Q: How can a nanobody grip a site that combines greasy helical side chains with an acidic, polar N-terminal stretch? The target is a response regulator transcription factor from Thermoactinomycetaceae, possibly just one domain of it.

Target: MEEHQVDLTPMERKVAIQIAKGKTNAEIADHLFISQRRVGQLISSIKRKWQVHSRVLIGMMALHLGWATLAIHPRTVEVLEKKVHVR

Starting nanobody: QVQLVESGGGLVQAGGTLKLSCAASGSTSSIYLMAWYRQAPGKQRELVASIVFDIFTNYADSVKGRFTISKDNAENTLYLRMNSLKPEDTAVYYCKAGSIGRGRVFDYWGQGTQVTVSS

The two are predicted to dock like this:
């Protein structure tokens, strides 16, 4: 049995949170005052550290960890809370 | 604190079917990822299939359409159904669980089960 600890950097965490909020790379770049190329590099790094294969899973992980919360239509929030709700 | 025990390996003729199982025990509530890896003699360990959040699956190109990953959440057991087996599928197959706490990822590995496909 092996343990593997890989922490996200502060900037990687900020990117993951913005992805959970549904932001595009351009919007993330503007929000964080970095280039779109740098956003892409950070996304690739997050995928590698979290061993997930898509951008969507980055957002879902940030929600799962409680780093972001949904502010959406009440019926949609109710469905999501029934499926995955971890704090 | 997660223990993984694989089973279901063995010897099978080319074209055959096997179903691997991986029972997870211990602190399983934080598991977000389960996966099958394999390692053939003289090769690096490679991802075969993964399941994230119990529903999002991914497969290596070499096994797409032949292998199916699934999980029984009530029993905390991961499965790999392997159809149309080929000699090149011969390897030790390892179960992996990824858990996450406070943004840190911890990987747990089983001891592996041998799959041998004869021509």
């Amino acid at each position: 049995m092996e343990e593997h600890q890989v922490d996200l950097t502060p900037m990687e965490r900020k990117v993951a949170i913005q992805i959970a909020k549904g932001k595009t790379n351009a919007e993330i770049a503007d929000h964080l005052f970095i280039s779109q190329r740098r956003v892409g590099q950070l996304i690739s790094s997050i995928k590698r550290k979290w061993q997930v294969h898509s951008r969507v899973l980055i957002g879902m992980m940030a929600l799962h960890l409680g780093w972001a919360t949904l502010a959406i239509h009440p019926r949609t929030v109710e469905v999501l809370e029934k499926k995955v709700h971890v704090r | 604190q997660v223990q993984l025990v694989e089973s279901g390996g063995g010897l099978v003729q080319a074209g055959g079917t096997l179903k691997l199982s991986c029972a997870a025990s211990g602190s399983t509530s934080s598991i977000y990822l389960m996966a099958w890896y394999r390692q053939a003699p003289g090769k690096q360990r490679e991802l075969v299939a993964s399941i994230v959040f119990d529903i999002f699956t991914n497969y290596a190109d070499s096994v797409k359409g032949r292998f199916t990953i699934s999980k029984d959440n009530a029993e905390n057991t991961l499965y790999l159904r392997m159809n149309s087996l080929k000699p090149e599928d011969t390897a030790v197959y390892y179960c992996k669980a990824g858990s996450i706490g406070r943004g840190r990822v911890f990987d747990y590995w089983g001891q592996g089960t041998q799959v041998t496909v004869s021509s």

A: It has to cover the nonpolar surface while giving nearby polar groups hydrogen-bond partners. At the start, the binder's CDR2 lies over target L57, M60 and M61, while CDR3 runs along the N-terminal stretch and reaches target W50 and L65. Numbering is sequential along each chain, with no antibody scheme. Every structure here, and every gain, loss or tie, is computed rather than measured.

Q: What does R104->Q do in the binder's CDR3?

A: It ranks about the same, so the parent sequence, the best design so far, stays. Arginine forms a salt bridge with target D7, and glutamine substitutes a hydrogen bond. That charge pairing appears dispensable.

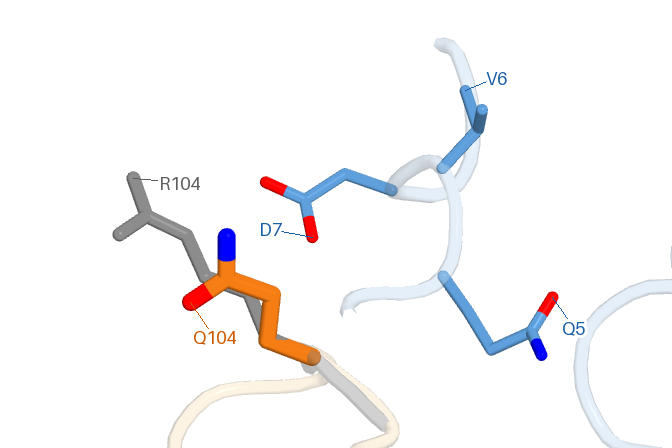
R104->Q beside target Q5, V6 and D7, with the old side chain gray, the new one orange and target residues blue. Only one of the repeated predictions is pictured each time, with dashes for its possible hydrogen bonds; the text follows the consensus of the predictions, so the two can differ.

Q: And D107->Q, further along CDR3?

A: This mutant comes out ahead in the prediction and becomes the parent sequence. Aspartate touches target H4 and hydrogen-bonds to target Q51. Glutamine pairs backbone to backbone with H4, rests against target V6 and hydrogen-bonds to the backbone of target K49. Binder V105 gains contact with target V6 and L65, although binder K96 loses its bond to Q51. The longer, neutral side chain plausibly ties the N-terminal stretch to the helix.

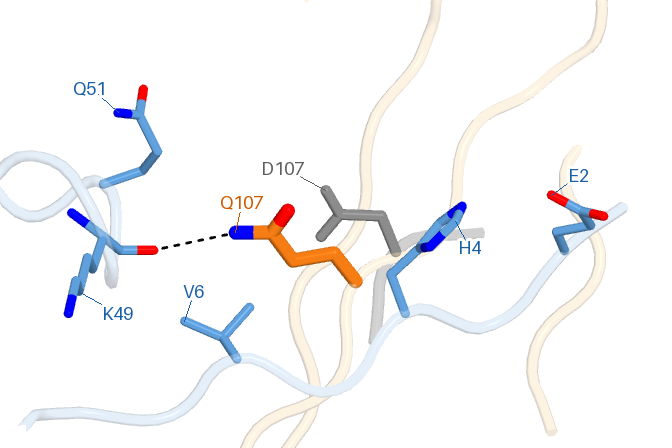
D107->Q with target E2, H4, V6, K49 and Q51.

Q: What about Q107->A at that position?

A: It ranks worse, and glutamine stays. Alanine only grazes target E2, E3 and H4, giving up the V6 contact and the bonds to H4 and K49. Binder V105 also loses target V6 and L65, suggesting that glutamine helps seat its neighbours.

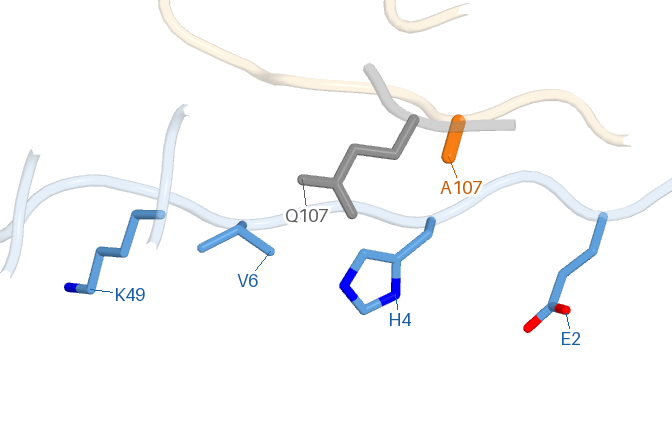
Q107->A with target E2, H4, V6 and K49.

Q: How does I100->L fare in CDR3?

A: The modelled interface deteriorates, so isoleucine is kept. Both isomers lie against target M61, H64 and L65, and the contacts do not explain the difference.

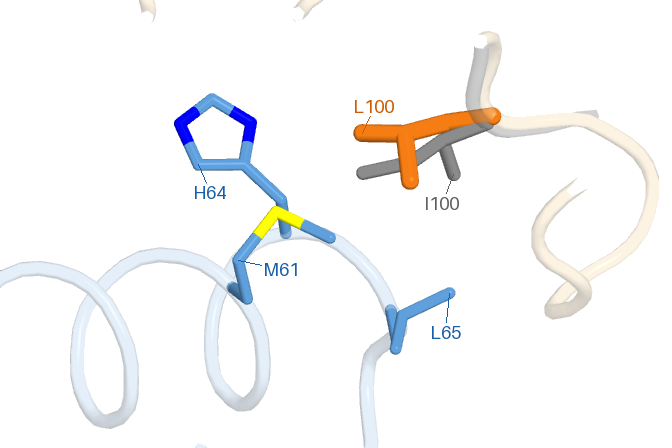
I100->L with target M61, H64 and L65.

Q: What happens with Y32->F in CDR1?

A: It falls far behind in the prediction and is dropped. Tyrosine leans on target M61 and hydrogen-bonds to the backbone of target W50. Phenylalanine lacks the hydroxyl for that bond, but the mutant has no reliably predicted placement, so its contacts are unknown.

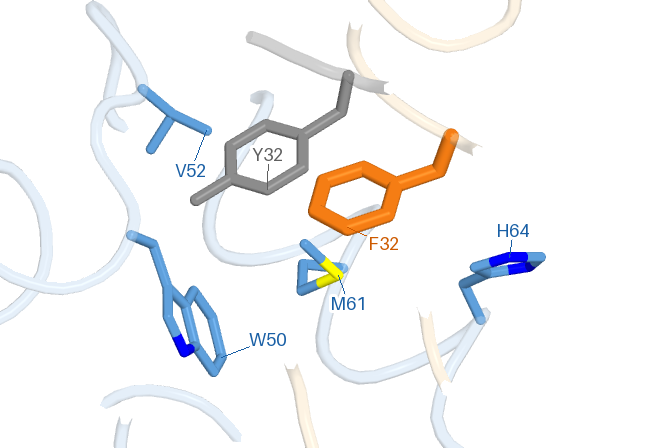
Y32->F with target W50, V52, M61 and H64.

Q: And Y108->K, at the end of CDR3?

A: The modelled interface improves greatly, making this the parent sequence. Tyrosine touches and hydrogen-bonds to target E3, whereas lysine lies against target M1 and E3. No salt bridge appears, but a positive charge may suit the acidic surroundings of target E2 and E3.

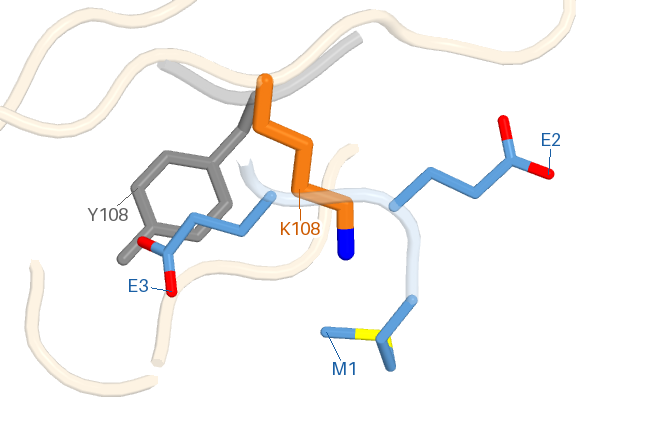
Y108->K with target M1, E2 and E3.

Q: What comes of K96->R with I100->R, both in CDR3?

A: The pair ranks far worse and is discarded. Binder R96 hydrogen-bonds to target Q51, which lysine hardly reaches. Binder R100 keeps target H64 and L65 but loses M61. A charge on this nonpolar patch may be costly, though neither replacement is tested alone.

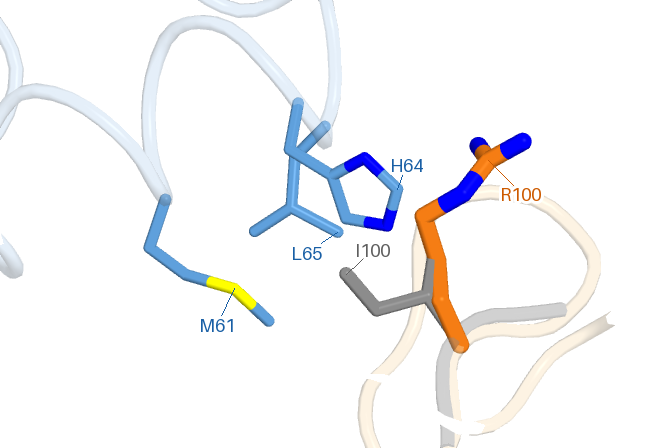
I100->R with target M61, H64 and L65.

Q: What does Q107->D do in the current parent sequence?

A: It comes out far behind in the prediction, so Q107 remains. Aspartate keeps backbone pairing with target H4 and contact with V6, but loses further bonding to H4 and the link to target K49. A carboxylate cannot donate a hydrogen bond to a backbone carbonyl, and the acidic N-terminus may repel it.

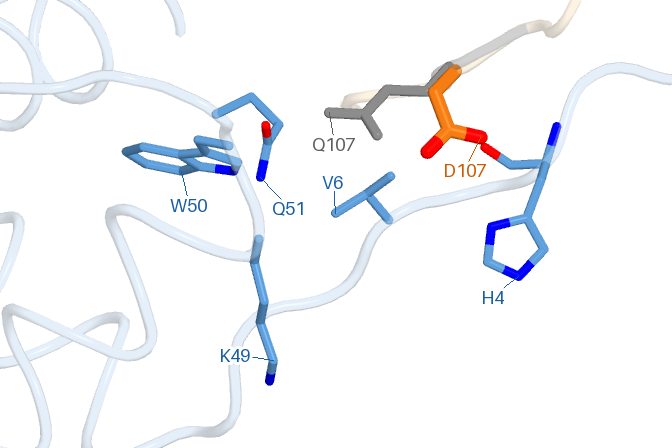
Q107->D with target H4, V6, K49, W50 and Q51.

Q: And Y32->F with K108 in place?

A: Again it ranks far worse and is not kept. This time the ring is seen against target M61, and only the bond to the target's W50 backbone disappears. That points to the hydroxyl as an important anchor.

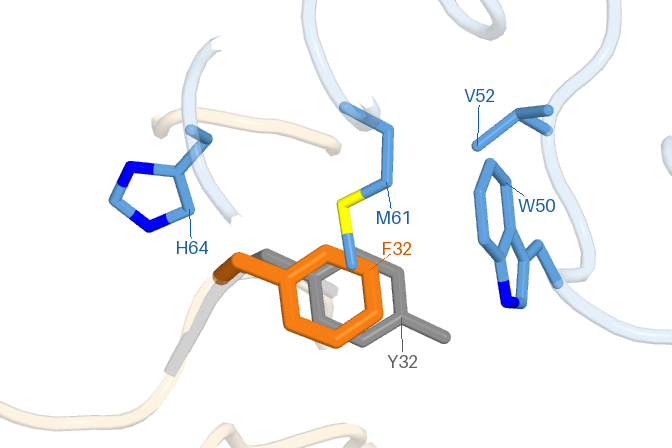
Y32->F with target W50, V52, M61 and H64.

Q: How about N58->Y in CDR2 together with Q107->L?

A: The modelled interface deteriorates, and neither is retained. Tyrosine touches target H53, as asparagine does. Leucine preserves the pairing with target H4 and the V6 contact, but cannot bond to K49 through its side chain. That is a plausible cost, although Y58 may contribute.

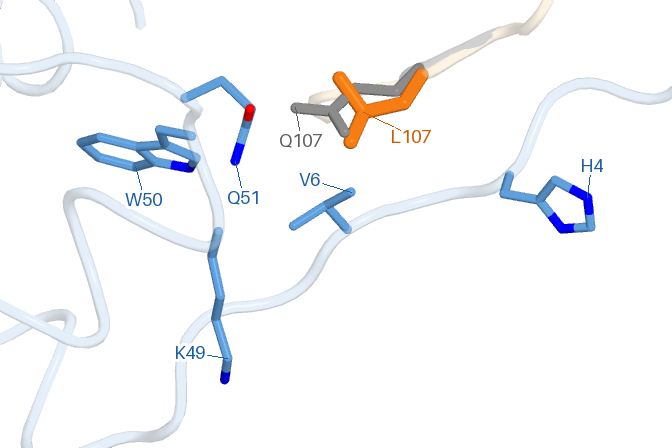
Q107->L with target H4, V6, K49, W50 and Q51.

Q: What does V105->N do in CDR3?

A: It ranks far worse, leaving the parent sequence unchanged. Valine nestles among target V6, W50 and L65 and pairs with the V6 backbone. Asparagine pairs with target Q5 instead and bonds to the K49 backbone, while binder Q107 loses V6. The new polar bonds apparently cannot make up for the lost hydrophobic fit.

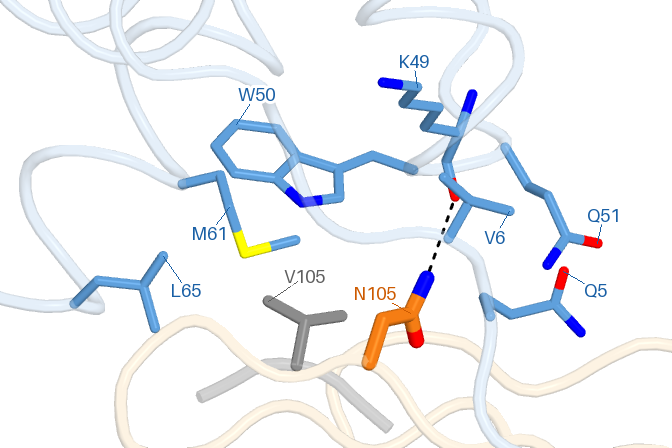
V105->N with target Q5, V6, K49, W50, Q51, M61 and L65.

Q: What about F53->H and N58->T, both in CDR2?

A: This mutant lands far behind in the prediction and is set aside. Phenylalanine covers target L57, M60 and M61, while the more polar histidine reaches only M60. Threonine scarcely meets target H53. Reduced nonpolar coverage is a likely cause, but the two effects cannot be separated.

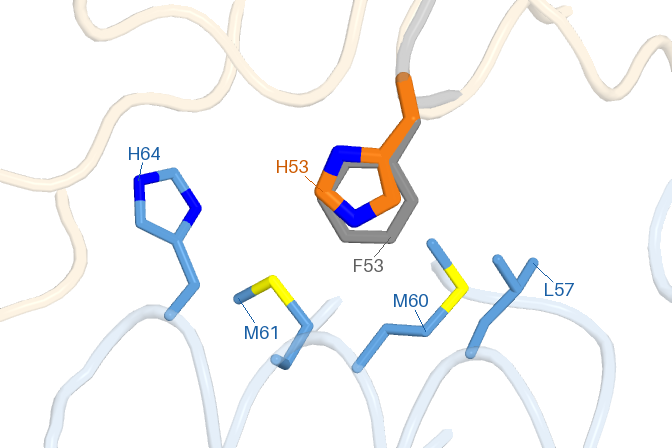
F53->H with target L57, M60, M61 and H64, the old binder laid onto the new pose.

Q: And F53->T combined with V105->W?

A: It ranks far worse, and both are dropped. No dependable binding arrangement emerges. Threonine may be too small to cover target L57, M60 and M61, and tryptophan too bulky for valine's place by target V6, W50 and L65. Either could be responsible.

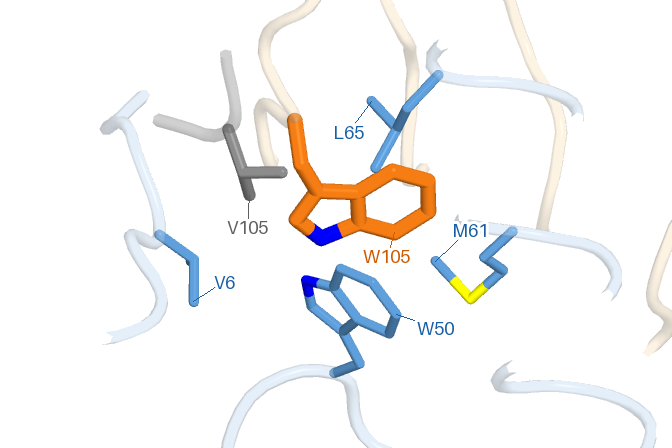
V105->W with target V6, W50, M61 and L65.

Q: How does Q107->E compare?

A: The modelled interface deteriorates, so glutamine stays. Glutamate has the same reach, touches target H4 and V6 and keeps the backbone pairing, yet loses the K49 bond. Length alone seems insufficient without the amide's hydrogen-bond donor.

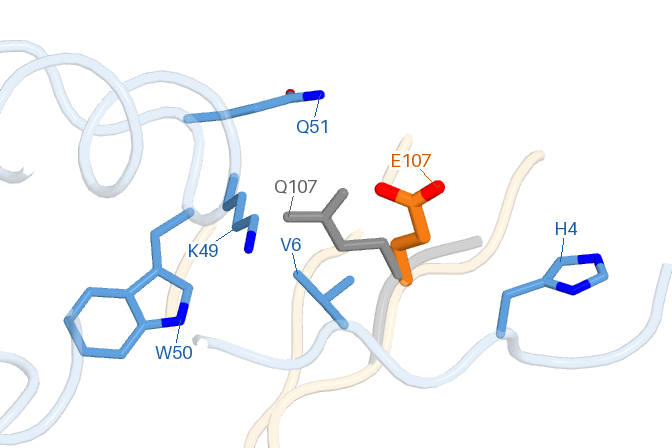
Q107->E with target H4, V6, K49, W50 and Q51.

Q: What follows from G101->R with R104->K in CDR3?

A: Together they come out ahead in the prediction, and both enter the parent sequence. Glycine has no consistent target contact, whereas R101 forms a salt bridge with target E3. Binder R104 rests on target Q5, while K104 only brushes Q5 and L65. The salt bridge is an appealing explanation, but neither replacement is isolated.

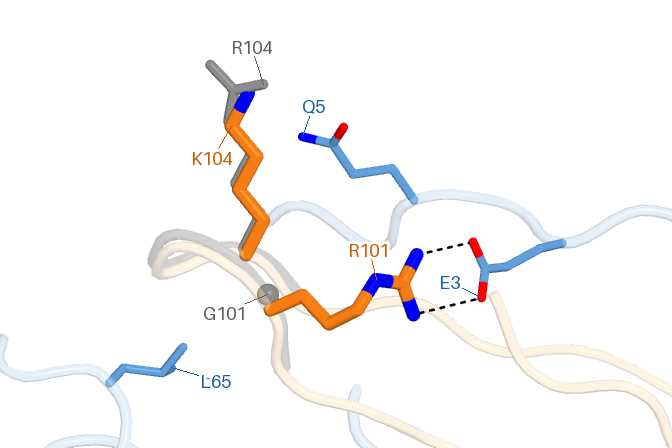
G101->R and R104->K with target E3, Q5 and L65.

Q: And R101->W with F106->Y, in the same loop?

A: The mutant ranks worse and is not carried forward. Tryptophan gives up the salt bridge to target E3 and finds no stable partner. Tyrosine touches target E3 and Q5 just as phenylalanine does, and binder Q107 gains a bond to the target's W50 backbone. This fits a useful charge at 101 without proving it.

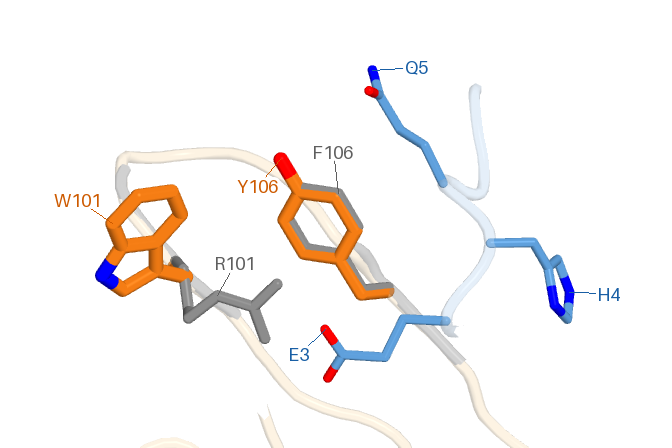
R101->W and F106->Y with target E3, H4 and Q5.

Q: What does Q107->N do?

A: The modelled interface deteriorates sharply, and Q107 is retained. Asparagine pairs with the backbone of target E3 instead of H4 and bonds to target Q51, losing V6 and K49. Binder R101 switches from target E3 to E2. The shorter amide seems unable to span the same gap, letting the pairing slip.

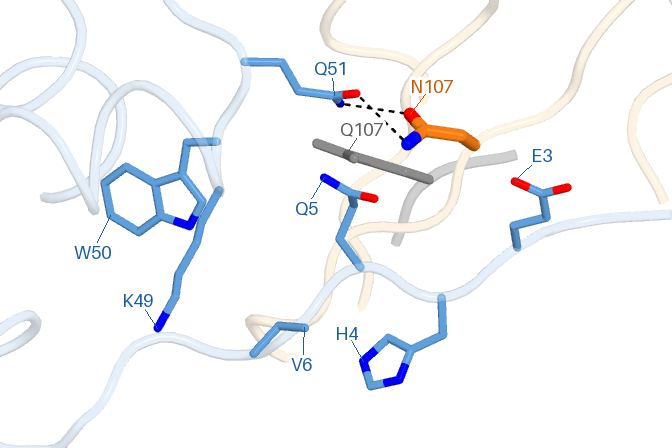
Q107->N with target E3, H4, Q5, V6, K49, W50 and Q51.

Q: And Q107->A in this parent sequence?

A: It comes out behind in the prediction here too, so nothing changes. Alanine keeps the backbone pairing with target H4 but reaches neither V6 nor K49, suggesting that the side chain adds something beyond that pairing.

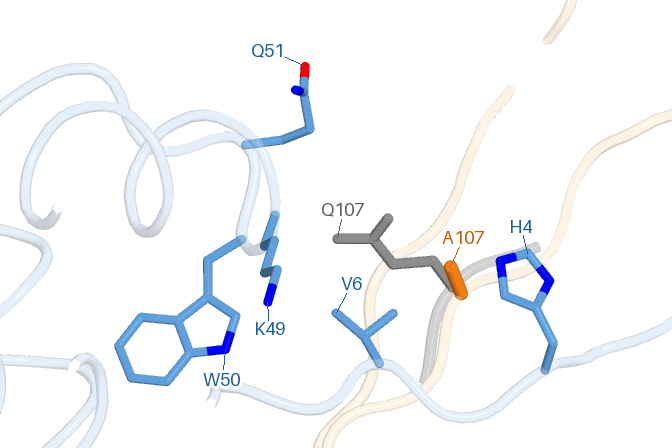
Q107->A with target H4, V6, K49, W50 and Q51.

Q: What about V105->P?

A: It ranks far worse, and valine stays. Proline pairs with target Q5 rather than V6 and loses the V6, W50 and L65 contacts, while binder R101 loses its salt bridge. With a rigid ring and no backbone NH, proline probably disturbs the alignment of the chains.

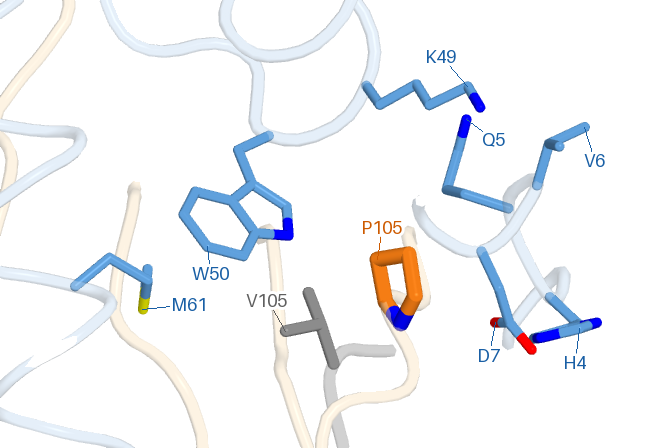
V105->P with target H4, Q5, V6, D7, K49, W50 and M61.

Q: Which design is best overall?

A: The one carrying G101->R, R104->K, D107->Q and Y108->K. It ranks far better than the start and has a confidently predicted interface, though real binding is unknown.

Final nanobody: QVQLVESGGGLVQAGGTLKLSCAASGSTSSIYLMAWYRQAPGKQRELVASIVFDIFTNYADSVKGRFTISKDNAENTLYLRMNSLKPEDTAVYYCKAGSIRRGKVFQKWGQGTQVTVSS

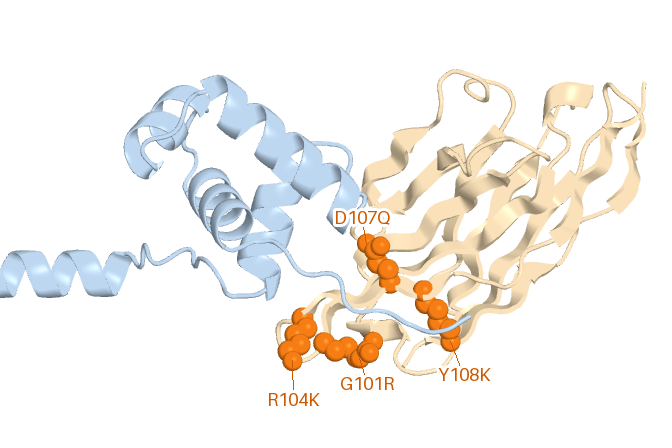
The final complex, with the target pale blue, the binder pale orange and side chains that differ from the start as orange spheres.

Q: What does this target want from a binder?

A: The predictions favor nonpolar coverage of the helical surface: binder F53 and F56 over target L57 and M60, I100 against target M61, H64 and L65, and compact V105 among target V6, W50 and L65. They also favor specific bonds to the target's backbone, from the Y32 hydroxyl to W50 and from the long, neutral Q107 amide to K49, with CDR3 paired along target H4 and V6. Near the acidic N-terminus they prefer positive side chains, K108 and probably R101, while position 104 looks more tolerant.

They argue against removing the hydroxyl at 32, shortening or acidifying 107, and placing asparagine or proline at 105. Even leucine at 100 ranks worse. Smaller, polar residues at 53, arginine at 100, tryptophan at 105 and leucine at 107 also look unfavorable, though that evidence comes only from paired replacements.